The target is a YlbF family regulator from a Deltaproteobacteria bacterium.

Target sequence: MTSQDILEKVAKSMVAAGIYKDAQTAIQALAVEQIERKIAAYRKQVQKFERKYNHTLEEHSRLLEGKASMEDEEEWMEWKGAVVMLEAWQRALQELLNGAS

Starting antibody Fv, with the heavy chain (HC) and light chain (LC) each numbered sequentially: VH: DVQLQESGPSLVKPSQTLSLTCSVTGDSITSGVWSWIRKFPGNRLEYMGYVDDSGNTYYNPSLKSRISITRDTSKNQYYLDLNSVTTEDTATYYCANLRKDYWGQGTLVTVSA VL: DIVLTQSPATLSVTPGNSVSLSCRASQSVVAFLHWYQQKSHESPRLLIKATDERASGIPSRFSGSGSGTDFTLSINSVETEDFGMYFCQQLYNELRTFGGGTKLEIK

Structure prediction before any mutation:
Amino acid sequence: MTSQDILEKVAKSMVAAGIYKDAQTAIQALAVEQIERKIAAYRKQVQKFERKYNHTLEEHSRLLEGKASMEDEEEWMEWKGAVVMLEAWQRALQELLNGAS
Amino acid sequence: DVQLQESGPSLVKPSQTLSLTCSVTGDSITSGVWSWIRKFPGNRLEYMGYVDDSGNTYYNPSLKSRISITRDTSKNQYYLDLNSVTTEDTATYYCANLRKDYWGQGTLVTVSA
Amino acid sequence: DIVLTQSPATLSVTPGNSVSLSCRASQSVVAFLHWYQQKSHESPRLLIKATDERASGIPSRFSGSGSGTDFTLSINSVETEDFGMYFCQQLYNELRTFGGGTKLEIK
Repeated sequence: MTSQDILEKVAKSMVAAGIYKDAQTAIQALAVEQIERKIAAYRKQVQKFERKYNHTLEEHSRLLEGKASMEDEEEWMEWKGAVVMLEAWQRALQELLNGAS
Repeated sequence: DVQLQESGPSLVKPSQTLSLTCSVTGDSITSGVWSWIRKFPGNRLEYMGYVDDSGNTYYNPSLKSRISITRDTSKNQYYLDLNSVTTEDTATYYCANLRKDYWGQGTLVTVSA
Repeated sequence: DIVLTQSPATLSVTPGNSVSLSCRASQSVVAFLHWYQQKSHESPRLLIKATDERASGIPSRFSGSGSGTDFTLSINSVETEDFGMYFCQQLYNELRTFGGGTKLEIK
């Protein structure tokens, strides 16, 4: 059973229960929820670093210029990855919501 | 000013061991990650592996039984040994520190009978 | 294994025009994708690290974008010194795989 098959089965159950008017609406709601979970996870990662250093990645990059240890660079990459993926998932949500209209 | 220089034979016979030295001046190999990369005819690049500042190594799985990367910190050099070479190992070999964007000039090694 | 597919293999351009080079990964590399330039008889040179961070001394006409599996190197107003090979490299895992390269040549 594929992930698509599971999604459709859940969507039909939600329609039968009266939660959503049709399967398309149910599927969109499930997709939005999953994307929002990704956004929340990456935002939490970004906030972890921002709380640790009390500044943004941009400021952090300037402070490390010319003097980053290997551990500083590995941490910077982790932080950069979270920022990029947060922005990517935020764009995905916007595109999904615009396309649904 | 940092310089990396590859040295070793330019011609190696099949089944032999290819041995190269990277000599580093202007920075210490006890800091950072020091890599070997090769470029095949046709411009394909392959990451071969590294030795790090603690002496730990990583080897590309496609080479793992044939490759060894070692260092001598007193000479500020690190080394590539590639065993049991074939003509498919003909390439330009680079030593590099990718984080700092340091590269040697590259040395062409031809494997031929 | 992570495979990086670069397209097109060759790109002919008149100086002054803008181009985009593609790198697609077989699985997500998050943002851990670097771009290198290699001119004839020279060693590779880092252009962009971590998707979109220009390396020191790289002109602003070079920019990177993308995430996950799809990445783009853009060169705005190509100059004659820009001709050569361009490689992407993933650093998501220790394989540190390179793409097959795109040759940028004068039209």

All structures and binding changes described here are a computational model's predictions, not experimental observations.

After HC R99H + LC F32M, the first candidate was predicted to hold the target far more loosely than the starting design, which served as the reference. HC R99 in CDR-H3 had rested against target E73, and LC F32 in CDR-L1 against target M77 and G81. The candidate could not be placed reliably on the target. Histidine is shorter than arginine and mostly uncharged, and methionine lacks phenylalanine's flat ring, so either change may have cost some fit.

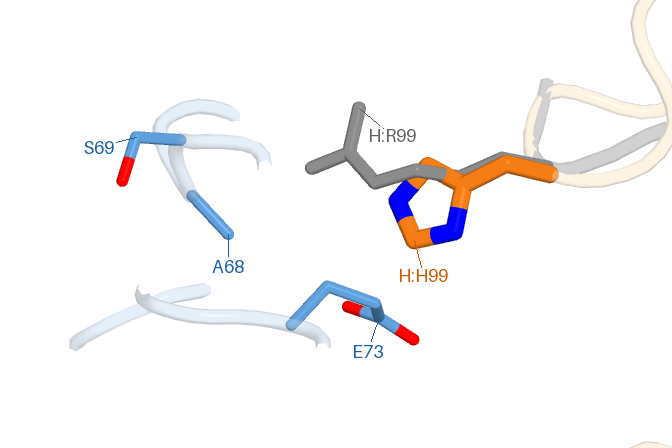
HC R99H near target A68, S69 and E73, with the variant overlaid on the earlier pose, the old side chain in gray, the new one in orange and target residues in blue. In every panel, a dashed line is a polar contact in that particular model; the description keeps to bonds found in a majority of the models.

The LC F32R candidate, set against the reference, was a stronger predicted binder. Arginine gave up the ring's contact with target G81 but still lay against M77, and it formed a salt bridge with target E74. It probably suited the site because its long hydrocarbon stem could cover the methionine while its charged tip reached the acid. This candidate became the reference.

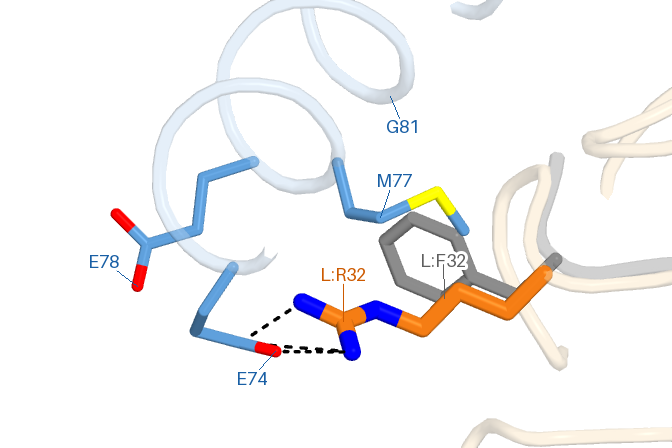
LC F32R with target E74, M77, E78 and G81.

In simulations of the complex, HC D53Y + LC V30P + LC D52E was predicted to bind much less favorably than the reference. Beforehand, HC D53 had only grazed target M70, LC V30 had sat against target G81 and M85, and LC D52 in CDR-L2 had paired with target K80. No dependable binding arrangement emerged. Proline may have distorted CDR-L1, though the bulky tyrosine or the longer acid could also have been responsible.

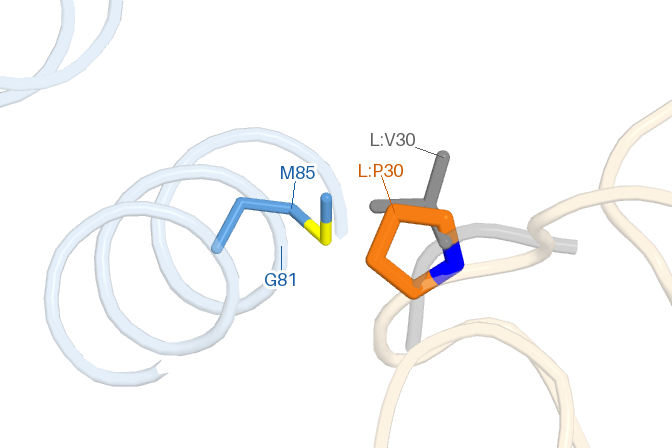
LC V30P with target G81 and M85.

With HC V33I + LC V30D + LC R32L, the modelled grip on the target was far looser than the reference's. HC V33 in CDR-H1 had touched target M70, but the candidate's contacts remained unresolved. Leucine could not replace the salt bridge from LC R32 to target E74, and aspartate put a charge where LC V30 had met the nonpolar target G81 and M85. Both were plausible costs, although neither was tested alone.

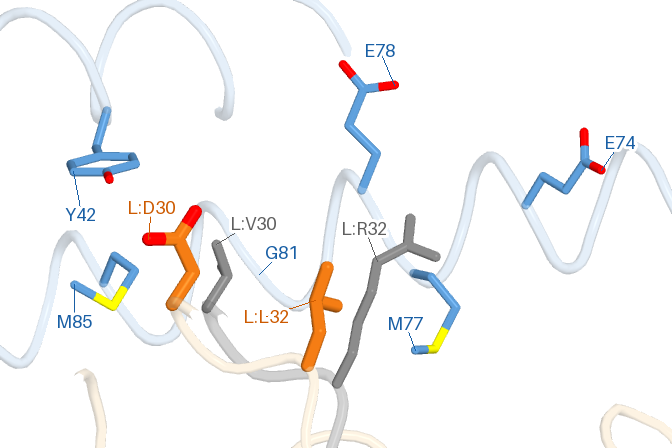
LC V30D + LC R32L with target residues including E74, M77, G81 and M85.

Compared with the reference, HC V33L + LC R32F + LC L91A was computed to be a much weaker binder. The restored phenylalanine covered target M77 and G81 again, at the expense of the bridge to E74. HC L33 kept the contact with target M70, and HC D53 now leaned on that methionine too. LC 91 in CDR-L3 had no lasting target contact as either residue. The lost bridge likely mattered, and trimming the leucine may also have removed support within the antibody.

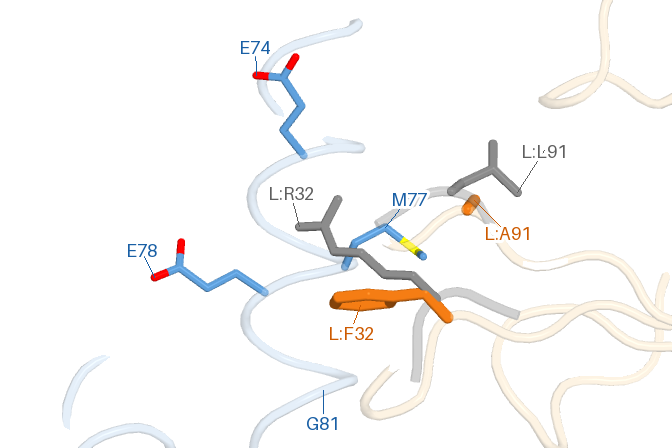
LC R32F + LC L91A with target E74, M77, E78 and G81.

The computed binding of HC D53K + LC R32N was less favorable than that of the reference. HC K53 in CDR-H2 settled against target M70 and gained a salt bridge with target E71. LC N32 still touched target M77, but the short, neutral side chain could not form the bridge to E74. The new charge pair apparently did not make up for what was lost with the arginine.

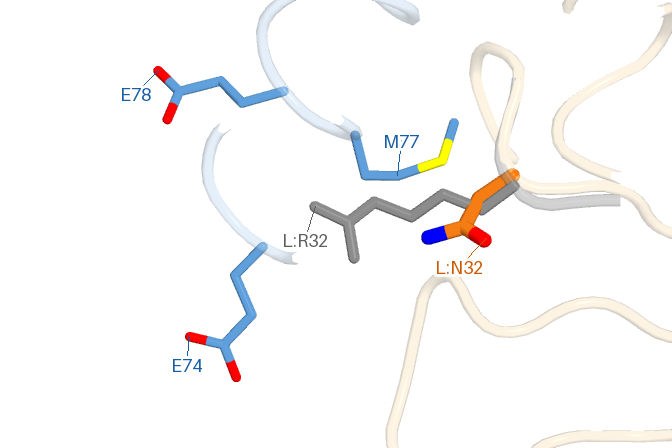
LC R32N with target E74, M77 and E78.

After LC V30S + LC L33F, the antibody was expected to hold on far more loosely than the reference. Where valine had fitted against target G81 and M85, the smaller, polar serine only brushed them, suggesting that this spot needed nonpolar bulk. LC 33 made no persistent target contact before or after, so any effect of the larger phenylalanine was probably indirect, through the shape of CDR-L1.

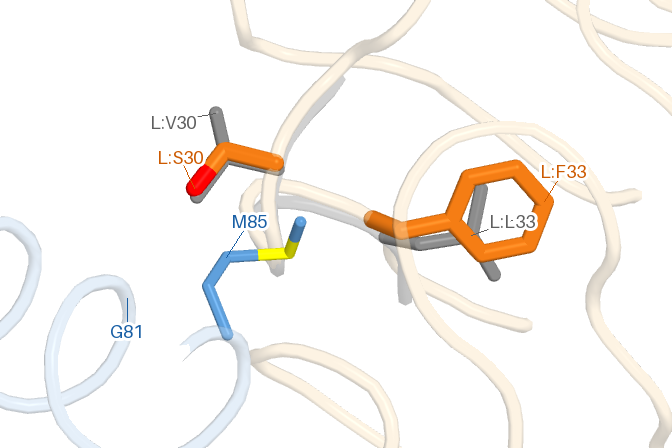
LC V30S + LC L33F with target G81 and M85.

The HC R99A candidate was a far weaker predicted binder than the reference. In the reference, this arginine hydrogen-bonded to the backbone of target A68, lay against target M70 and E73, and formed a salt bridge with E73. Alanine has neither the reach nor the charge for those interactions, and the model found no convincing placement for the antibody. Because the change came alone, it pointed to HC R99 as an anchor.

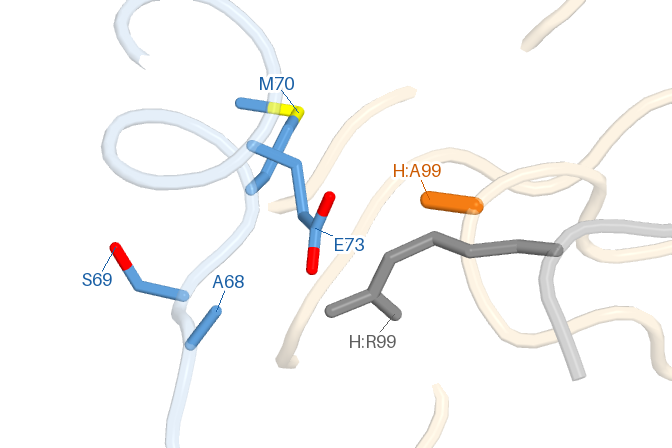
HC R99A with target A68, S69, M70 and E73.

In simulations, HC V33L + HC G55E + LC V30I was predicted to bind more favorably than the reference. The contact partners stayed the same: HC L33 met target M70, LC I30 met target G81 and M85, and HC 55 in CDR-H2 still had no stable contact. Slightly larger hydrophobic side chains may have filled the space beside the methionines better, but no single change could be credited. HC V33L had also appeared in a candidate predicted to be much weaker, a reminder that a combination's result need not apply to each part. All three changes were carried into the new reference.

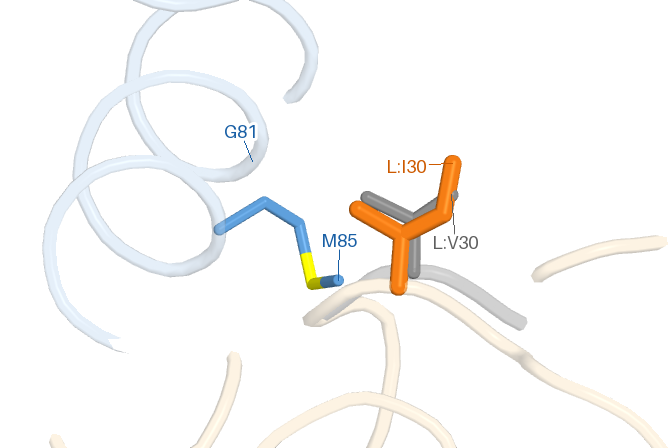
LC V30I with target G81 and M85.

Once LC A31D was introduced, the predicted hold on the target was much looser than the reference's. The small CDR-L1 alanine had nestled against target V84, and with aspartate no trustworthy complex was obtained. A larger, charged group probably crowded this spot and would have had to shed water against a hydrophobic neighbor.

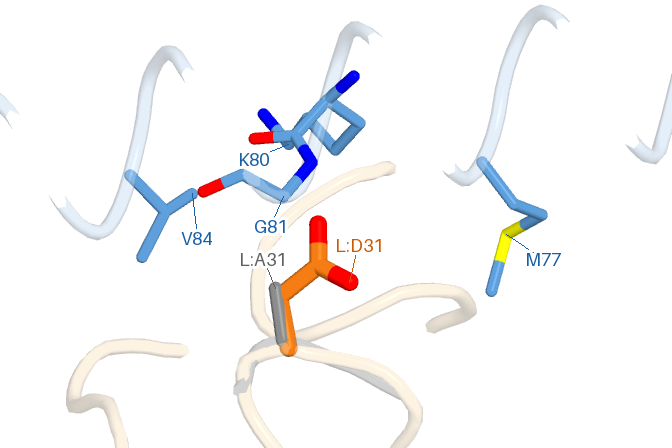
LC A31D overlaid on the earlier pose, with target M77, K80, G81 and V84.

Set against the reference, HC G32D + HC Y58F + LC Y92H was modelled as a far weaker binder. HC G32 in CDR-H1 had only skimmed target M70, and neither HC Y58 in CDR-H2 nor LC Y92 in CDR-L3 had engaged the target consistently. The candidate's position on the target was uncertain, and the old contacts did not explain so large a drop.

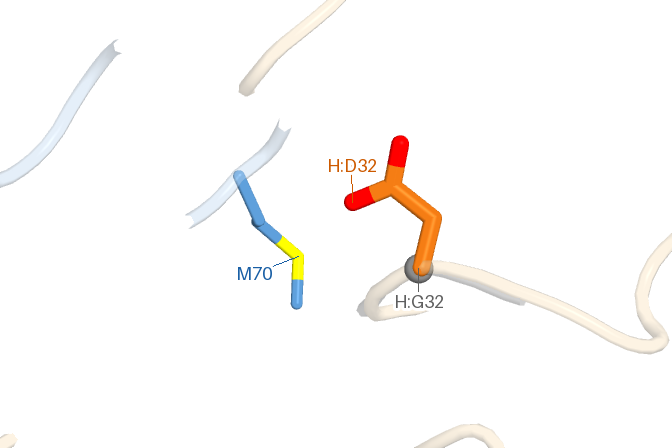
HC G32D overlaid on the earlier pose, with target M70.

Simulated alone, LC Y92H was expected to bind much less favorably than the reference. Neither tyrosine nor histidine kept in contact with the target, yet the antibody adopted a different pose. The tyrosine may have helped organize the neighboring binding loops. Its replacement could have been enough to account for the previous candidate's decline.

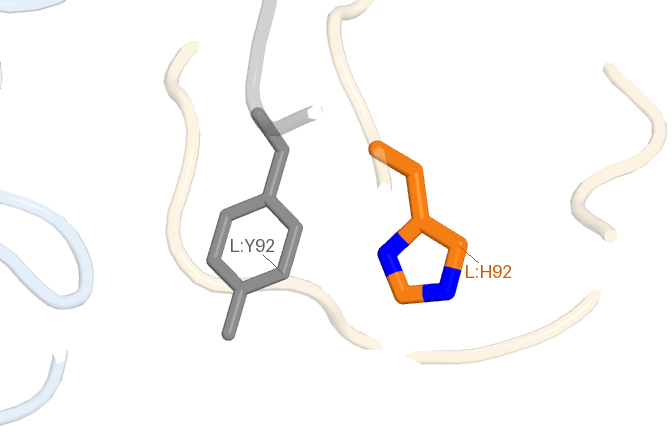
LC Y92H, with the old binder overlaid on the new pose and no target residue close enough to be drawn.

After HC G32D + LC N93T, the antibody was predicted to hold the target more tightly than the reference did. HC D32 touched target M70 only lightly, as glycine had, and LC 93 in CDR-L3 remained without a regular contact. Elsewhere, the framework residue LC K49 regained a salt bridge with target E73 that it had made in the starting design. A subtle shift in seating may have helped, though the contacts did not reveal which change caused it. Both were kept in the new reference.

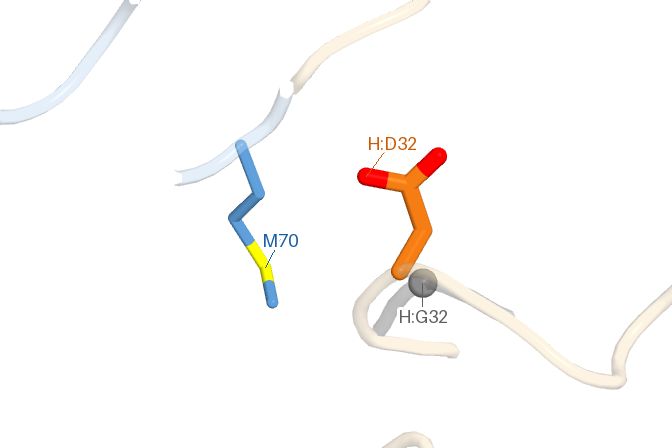
HC G32D with target M70.

The HC R99W + LC E53Q candidate was computed to be a weaker binder than the reference. Tryptophan still covered target M70 and E73 but lost the salt bridge to E73 and the hydrogen bond to the A68 backbone. In CDR-L2, LC Q53 stayed against target W76 but lost both the packing and the salt bridge with K80. Unlike alanine or histidine at HC 99, tryptophan came with a defined complex, suggesting that bulk did part of the arginine's job. The cost could not be divided between the two changes.

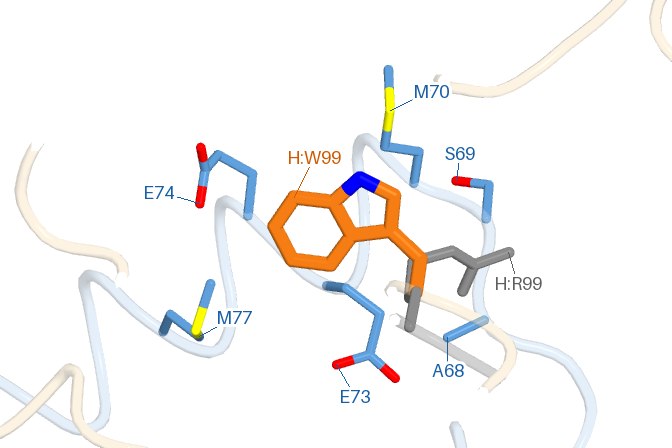
HC R99W with target residues including A68, M70 and E73.

In the simulated complex, LC I30N + LC R32I + LC D52R was predicted to bind far less favorably than the reference. It yielded no credible pose, but each change worked against an existing interaction. Asparagine brought a polar group to target G81 and M85, isoleucine removed the charge that paired with target E74, and arginine put a positive charge where LC D52 had attracted target K80.

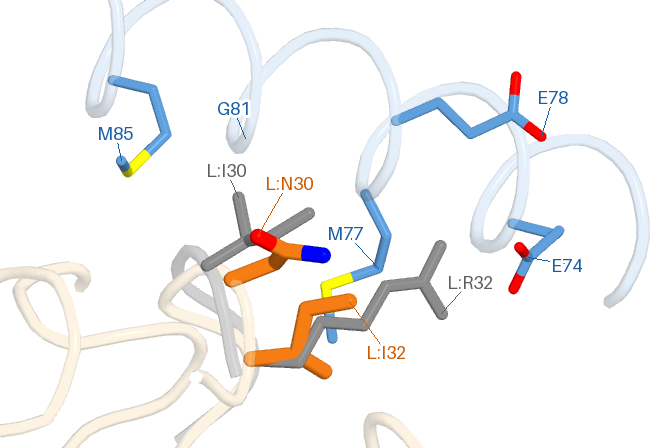
LC I30N + LC R32I overlaid on the earlier pose, with target E74, M77, E78, G81 and M85.

The best design overall carried HC G32D + HC V33L + HC G55E + LC V30I + LC F32R + LC N93T. It was predicted to bind far better than the starting antibody, with moderate confidence in the modelled interface.

Final sequence: VH: DVQLQESGPSLVKPSQTLSLTCSVTGDSITSDLWSWIRKFPGNRLEYMGYVDDSENTYYNPSLKSRISITRDTSKNQYYLDLNSVTTEDTATYYCANLRKDYWGQGTLVTVSA VL: DIVLTQSPATLSVTPGNSVSLSCRASQSVIARLHWYQQKSHESPRLLIKATDERASGIPSRFSGSGSGTDFTLSINSVETEDFGMYFCQQLYTELRTFGGGTKLEIK

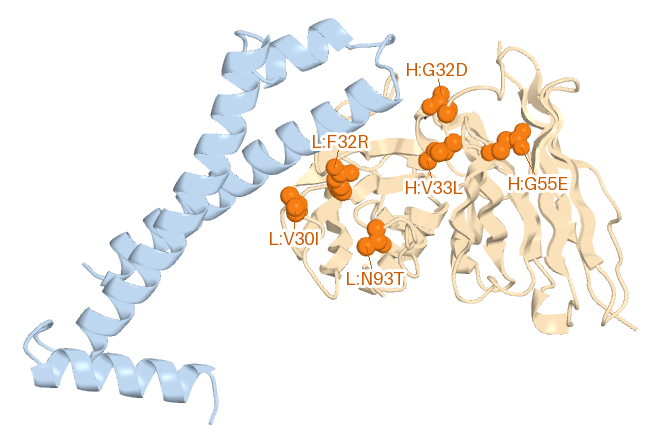
The whole final complex, with the target in pale blue, the binder in pale orange and side chains that differ from the start as orange spheres.

Against this largely helical site, the predictions favored long, positive side chains facing the target's acids. Arginine was preferred at HC 99, where it engaged target A68, M70 and E73, and at LC 32, where it spanned target E74 and M77. LC K49 also paired with target E73. Opposite target K80, the favored designs kept the acids LC D52 and LC E53, although neither was changed in isolation.

The nonpolar surface was matched by aliphatic side chains: leucine at HC 33 against target M70, isoleucine at LC 30 against target G81 and M85, and small alanines at LC 31 against target V84 and at LC 50 against target W76, M77 and K80. The predictions argued most directly against shortening HC R99 to alanine, placing aspartate at LC 31, or swapping LC Y92 for histidine despite its lack of steady contact. With less certainty, since these came in combinations, they also disfavored polar residues or proline at LC 30 and removing the charges that faced target E74 and K80.